# A nanobody against a MarR-family regulator

A small serine sat on a helix of our target, with an aspartate one turn behind it and a glutamate one turn ahead. The target was a MarR-family DNA-binding transcriptional regulator from Alphaproteobacteria, possibly just one domain of it. Every structure and verdict you will meet here was predicted by computer, and none was measured.

The target: MLATLFNTVPALVHDITRQVRYRFDARTRTIGVTRPQWRVLLVIARLDRPSQSEVAELLEVERITLCRMVDRLAEIGLVERRADPADRRVWRLHLTDKALPLIDRLSAIGEELESELLSVLTLEERDTLTDLLTRLRAGMASRDEDSAAADRNRAVA

The starting nanobody: EVQLVESGGGLVQPGGSLRLSCAASGRLSGLQAMGWFRQAPGKGRELVASIHINFTVTYYPDSVEGRFTISRDNAKRMVYLQMNSLRAEDTAVYYCAARKRIMEPDSVAYWGQGTQVTVSS

The two are predicted to dock like this:
């Protein structure tokens, strides 16, 4: 509520993200898995056989909490743990074929919501918006790289 | 509309390898996957590999699992099929396909022209 009174770019992005999340959650209520569960599935789908630590870090949850979530997903046959060939103490997470229809459904819901969100924009405006957001994201990544390089230089000195 | 152009087919000995390429042009809006299908003489087209266009999720039927690998390069708008440990049964025309879904066989929206792969001793 208070964030919608501020028309700064970060405030608008936050409000839009919240509205999209709400609608996505509503459409996924009957999908057969909980919100925490499909969030894990989507992260595994995006990162391609990530370690449990990588998924926990991205989702900002404790490793034990993720371990319990993966246990439940494995029990229902949606995820498998496989040892990393290079380090057998590392578990890599793999989606099973049983998970693929869920990934298709989640992806379709995402496309539907994106289309609805963008319906008030022309095709040219959509392309411009994507370009602008991509440039903002790239600019933030460059500043992170510059900070890391500066830190390394100080450590050497 | 989407156009798909396959290349890389040919004659290979059993146990050999081939890499098929598919160049995609046009807008992929409404599509979520790319796939490779094959059609042996007198048979229908069967899916042999599928990959999501945005996620790293892949699907393979049992007949090719462990032998075939699908990959993509979005910057070059290319999809590849690496075929290893080829057998005579793999002889077919191979088609690149743009698909609405990763799993559903009837989800193909666009087909390529096909490229012949022949495995013989």
């Amino acid at each position: 509520m208070l964030a919608t009174l501020f028309n700064t770019v970060p405030a608008l992005v936050h409000d839009i993200t919240r509205q999209v999340r709400y609608r996505f959650d509503a459409r996924t209520r009957t999908i057969g898995v909980t919100r925490p569960q499909w969030r894990v599935l989507l992260v595994i789908a995006r990162l391609d056989r990530p370690s449990q630590s990588e998924v926990a870090e991205l989702l900002e949850v404790e490793r034990i909490t993720l371990c319990r979530m993966v246990d439940r997903l494995a029990e229902i046959g949606l995820v498998e743990r496989r040892a990393d060939p290079a380090d057998r103490r590392v578990w890599r997470l793999h989606l099973t074929d049983k998970a693929l229809p869920l990934i298709d459904r989640l992806s379709a819901i995402g496309e539907e919501l994106e289309s609805e969100l963008l319906s008030v924009l022309t095709l040219e405006e959509r392309d411009t918006l994507t370009d602008l957001l991509t440039r903002l994201r790239a600019g933030m990544a460059s500043r992170d790289e510059d900070s890391a390089a500066a830190d390394r230089n100080r450590a050497v000195a | 509309e989407v156009q798909l152009v396959e290349s890389g087919g040919g004659l290979v000995q059993p146990g050999g390898s081939l890499r098929l390429s598919c160049a995609a042009s046009g807008r992929l809006s409404g599509l979520q996957a790319m796939g490779w299908f094959r059609q042996a003489p007198g048979k229908g087209r069967e899916l042999v590999a599928s990959i999501h266009i945005n996620f790293t999720v892949t699907y393979y039927p049992d007949s090719v699992e462990g032998r075939f690998t699908i990959s993509r390069d979005n910057a070059k708008r290319m999809v590849y099929l690496q075929m290893n440990s080829l057998r005579a049964e793999d002889t077919a025309v191979y088609y690149c396909a743009a698909r609405k879904r990763i799993m559903e066989p009837d989800s193909v929206a666009y087909w390529g022209q096909g490229t012949q792969v022949t495995v013989s001793s």

Numbering ran sequentially along each chain, not by an antibody scheme. Our serine was the target's S107, touched by the binder's Q32 in CDR1 and H52 in CDR2. Further along CDR2, F55 lay against the target's L42, A45, R46 and I103, while CDR3 met its L100, D104 and A108. A script chose the mutations, and each mutant was compared with the template, the best design so far.

## 1. N54R+V57A

With N54R+V57A, predicted affinity rose, giving us a new template. In CDR2, N54 had only grazed the target's R46, whereas the long, positive arginine hydrogen-bonded to S107 and formed a salt bridge with E111. Alanine at 57 gave up most of valine's contact with the target's A45 and L100. The charge pairing plausibly helped, though neither mutation was tested alone.

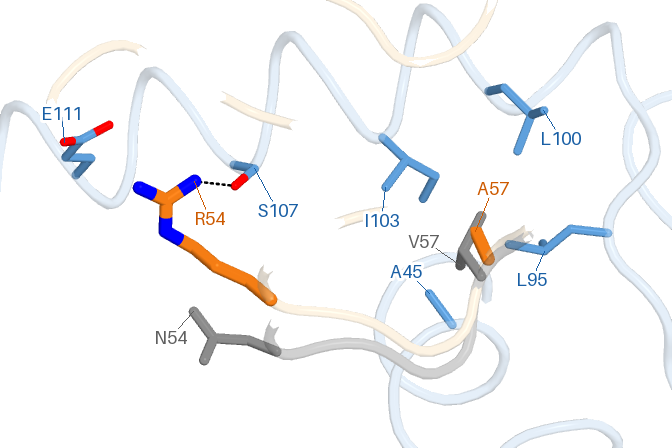
N54R and V57A (old side chains gray, new ones orange) near the target's A45, L100, S107 and E111 (blue). Throughout, dashed lines are the polar contacts of just the one model drawn; a bond that most other predictions lack is treated as absent in the text.

## 2. A57I+I102N

A57I+I102N scored far below the template, and the model could not place it reliably. The binder's A57 had sat close to the target's A45 and L100, and its I102 had rested on L100 and D104. Isoleucine may have crowded the first spot, or polar asparagine may have suited the leucine poorly.

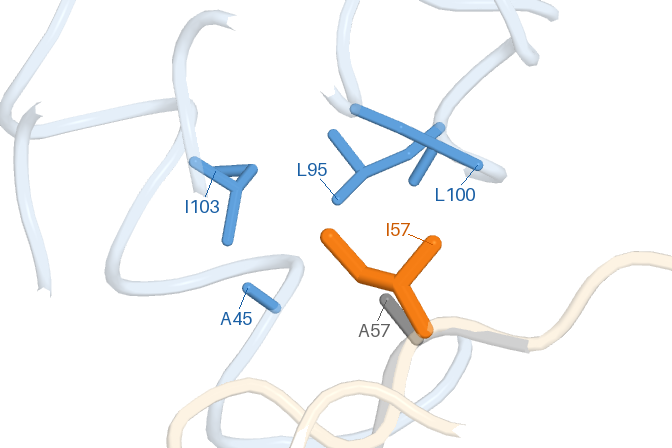
A57I, laid onto the earlier pose, by the target's A45, L95, L100 and I103.

## 3. Q32H+T56G

Predicted affinity fell with Q32H+T56G. Histidine kept glutamine's hydrogen bond to the target's S107 and added one to E111, but the binder's R54 lost its bonds to both. Glycine also surrendered threonine's hydrogen bonds to the backbone of the target's A45. Either loss might have mattered, and we kept the template.

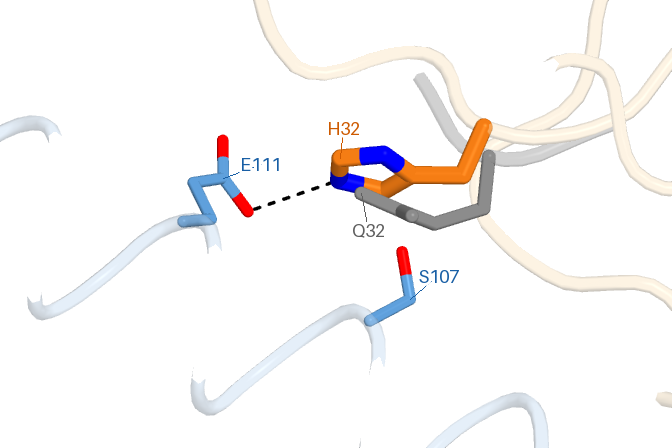
Q32H by the target's S107 and E111, with the old binder laid onto the new pose.

## 4. T56G+R101K

The T56G+R101K mutant was more likely to bind, by the model, and became the template. Glycine again let go of the target's A45 backbone, so those bonds were evidently dispensable. In CDR3, lysine only brushed the target's D104, as arginine had. The binder's H52 gained contact with the target's I103, but the contacts offered no clear explanation.

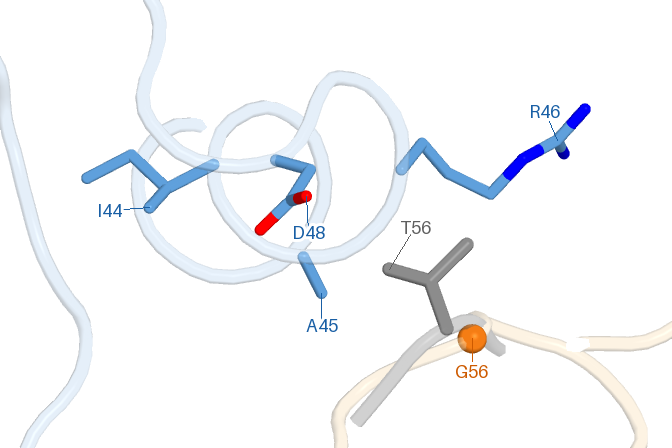
T56G beside the target's I44, A45, R46 and D48.

## 5. L31I+Q32H

L31I+Q32H brought a large decrease in predicted affinity and was dropped. In CDR1, isoleucine lost leucine's faint touch on the target's E111, and histidine bonded to E111 where glutamine had bonded to S107. Notice that the binder's G30 lost its backbone hydrogen bond to E111, and its I102 no longer lay against D104. The loops may have been seated less well.

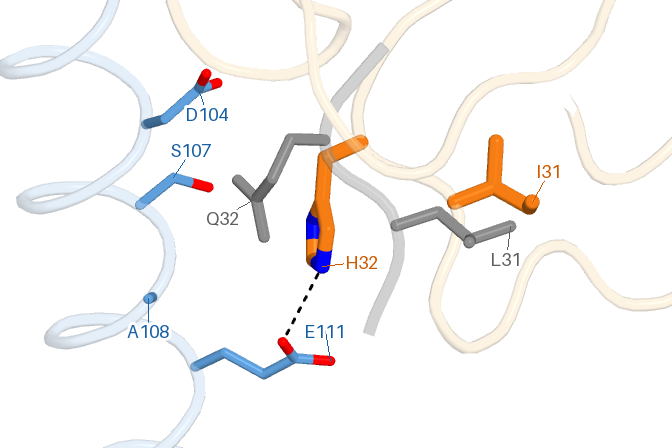
L31I and Q32H near the target's D104, S107, A108 and E111.

## 6. Q32H+M103S

Q32H+M103S also scored far below the template. Histidine again traded the target's S107 for E111. In CDR3, methionine had covered the target's D97, L100 and P101; serine kept L100 and P101 and hydrogen-bonded to D104 through both backbone and side chain. That looked like sensible chemistry, but the binder's G30 again lost its bond to E111, a possible cost.

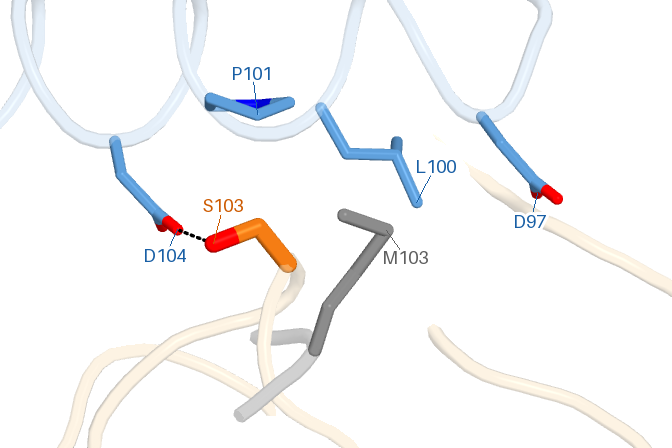
M103S by the target's D97, L100, P101 and D104.

## 7. Q32H+E104D

For Q32H+E104D, predicted affinity fell sharply. The binder's residue 104 made no lasting contact as either acid. Histidine leaned on the target's E111 without replacing glutamine's hydrogen bond to S107, although the binder's H52 picked up that serine. The contacts explained little of so large a fall.

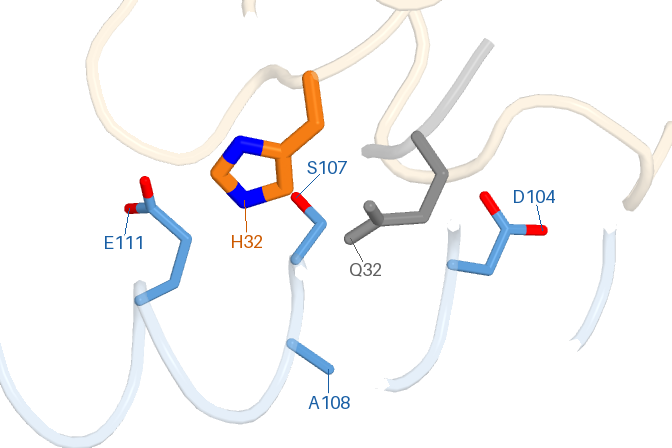
Q32H near the target's D104, S107, A108 and E111.

## 8. H52N+M103S

Predicted affinity increased with H52N+M103S, and both mutations were carried forward. H52 had rested on the target's I103 and D104; the smaller asparagine kept I103 and hydrogen-bonded to S107. The binder's S103 bonded to D104 as in mutant 6, but this time its G30 held on to the target's E111, which Q32 also reached. Well-matched polar groups along this helix probably contributed.

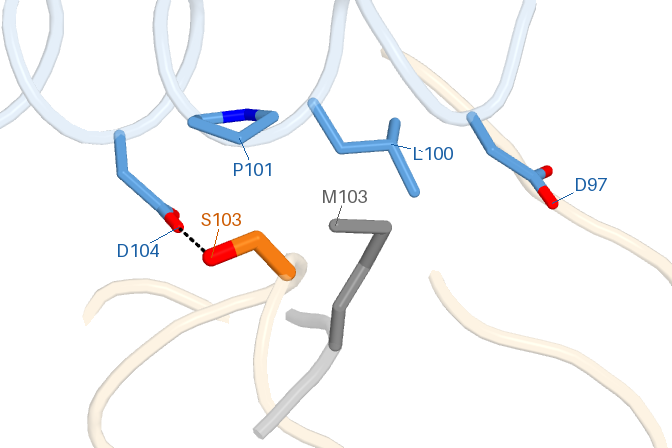
M103S against the target's D97, L100, P101 and D104.

## 9. G30Y+N52D

By the model, G30Y+N52D was much less likely to bind. Tyrosine spread over the target's G110, E111 and E114 and hydrogen-bonded to E114, but glycine's backbone bond to E111 was gone. Aspartate lost asparagine's hold on the target's I103 and S107, perhaps repelled by nearby D104. The pose shifted, and the binder's Q32 lost its hydrogen bonds too.

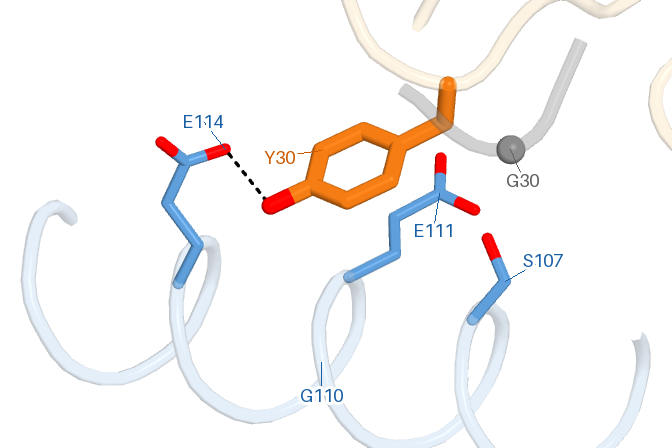
G30Y by the target's S107, G110, E111 and E114, with the old binder laid onto the new pose.

## 10. R27H+N52F

R27H+N52F sent predicted affinity steeply down, leaving no trustworthy pose. In the template, the binder's R27 had formed a salt bridge with the target's D127, which a mostly neutral histidine would struggle to keep. Phenylalanine could not supply asparagine's hydrogen bond to the target's S107 and may have been too bulky.

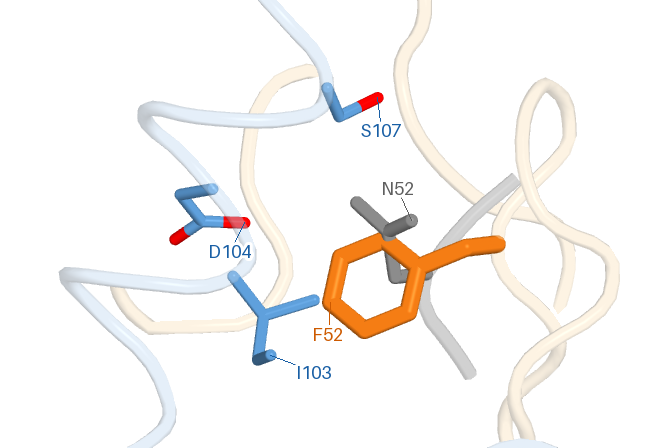
N52F by the target's I103, D104 and S107.

## 11. G30R+Y59W

The G30R+Y59W mutant scored well below the template. Arginine might have seemed a natural partner for the target's E111, yet it hardly met it, and glycine's backbone bond disappeared. Tryptophan, in CDR2, kept tyrosine's contact with the target's L100 and hydrogen-bonded to D97. Since the binder's Q32 also lost E111, a disturbed CDR1 was one possible cause.

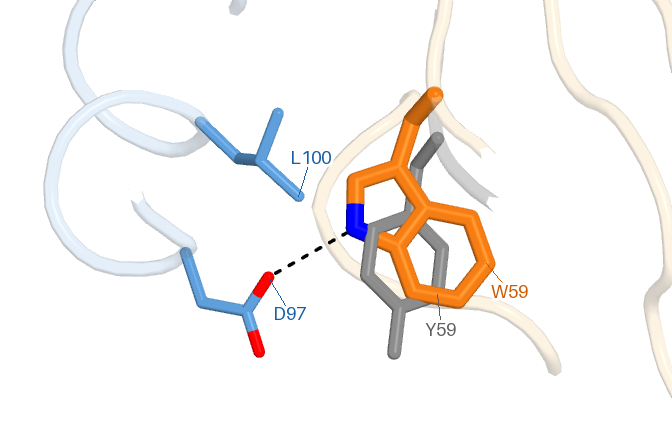
Y59W by the target's D97 and L100.

## 12. G30F+F55Q

With G30F+F55Q, predicted affinity decreased greatly and no dependable pose emerged. The binder's F55 had nestled against the target's L42, L106 and S107, a largely greasy patch ill suited to glutamine. Position 30 had now taken three large side chains, always alongside another mutation and always in a losing mutant, suggesting that the loop preferred glycine.

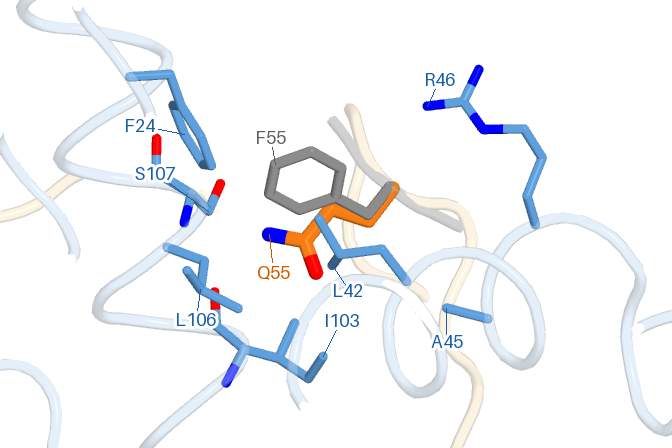
F55Q, laid onto the earlier pose, among the target's F24, L42, I103, L106 and S107.

## 13. R54H+G56S

R54H+G56S was far less likely to bind, by the model. The binder's R54 had by now lain along the target's S107, G110 and E111, ending in a salt bridge with E114. The shorter histidine kept only S107 and G110. Serine at 56 gained contact with the target's R46, which apparently could not offset the losses around the glutamates.

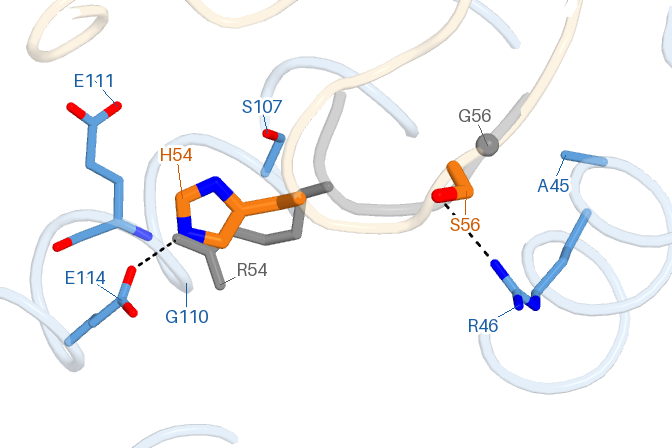
R54H and G56S near the target's A45, R46, S107, G110, E111 and E114.

## 14. R27L+R54Q

Predicted affinity dropped heavily for R27L+R54Q. Leucine lost the salt bridge to the target's D127, while glutamine touched only G110 and lost the bridge to E114. Removing positive charge opposite acidic residues probably hurt, though we could not divide the cost between the two arginines.

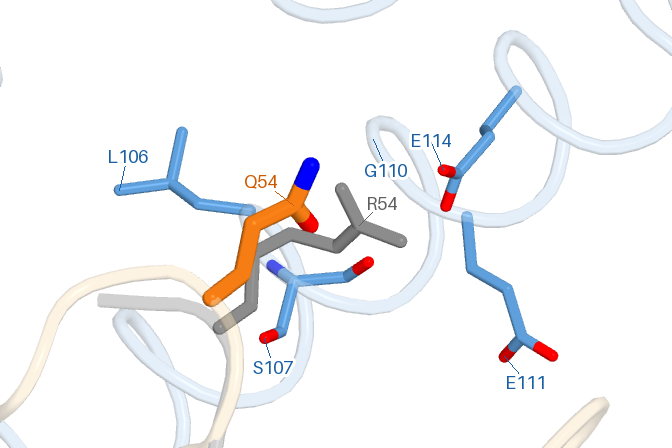
R54Q by the target's L106, S107, G110, E111 and E114.

## 15. S29G+Y59F

S29G+Y59F scored far below the template. Like serine before it, glycine at 29 only skimmed the target's E111. Phenylalanine stayed on the target's L100 but, lacking tyrosine's hydroxyl, left D97. That small loss, or a floppier CDR1, may have contributed, but the contacts hardly accounted for the size of the fall.

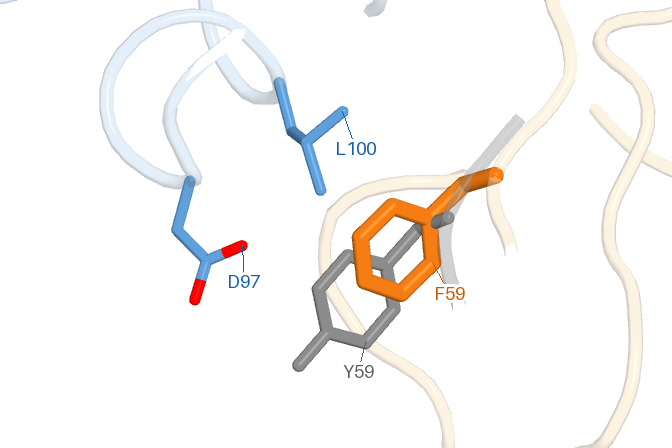
Y59F by the target's D97 and L100.

## 16. Q32H+R99M

With Q32H+R99M, predicted affinity rose, and the mutant became the template. Histidine gave up glutamine's hydrogen bond to the target's S107 but lay against both S107 and E111 and bonded to the latter. Position 99, in CDR3, had no stable contact before or after. Why Q32H now appeared in a winner was unclear; the binder's N52 may have helped by already bonding to the serine, or methionine may have acted indirectly.

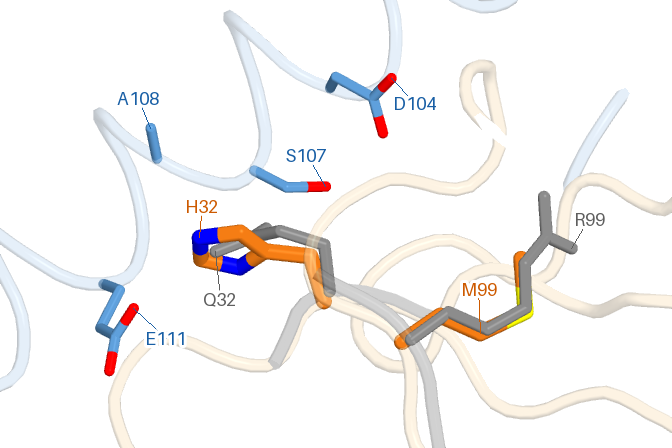
Q32H and R99M near the target's D104, S107, A108 and E111.

## What the target wanted

Mutant 16 was the best overall, with a confidently modelled interface and a predicted affinity far above the start. It carried Q32H+H52N+N54R+T56G+V57A+R99M+R101K+M103S.

Its sequence: EVQLVESGGGLVQPGGSLRLSCAASGRLSGLHAMGWFRQAPGKGRELVASINIRFGATYYPDSVEGRFTISRDNAKRMVYLQMNSLRAEDTAVYYCAAMKKISEPDSVAYWGQGTQVTVSS

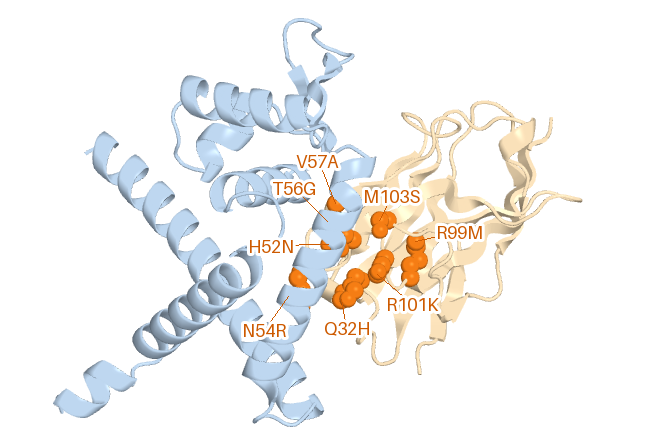
The final complex, target pale blue and binder pale orange, with side chains that differ from the start as orange spheres.

Mutations always came in pairs, so each preference is an inference. On the target's greasy surface, the predictions favored the binder's F55 against L42 and L106, a small A57 against I103, and Y59 and I102 against L100.

Along the target's polar helix face, they favored hydrogen-bond donors and positive charge: the binder's S103 side chain and the backbones of 102 and 103 at D104, a compact, neutral N52 at S107, and a long, positive R54 reaching E114. The target's E111 took hydrogen bonds from the binder's S29, H32 and G30 backbone, though histidine at 32 prospered in only one setting.

On the binder's side, the predictions argued against large side chains at 30, acid or a bulky hydrophobe at 52, loss of arginine at 54 or possibly 27, polar replacements at 55 or 102, isoleucine at 57, and other aromatics in place of Y59.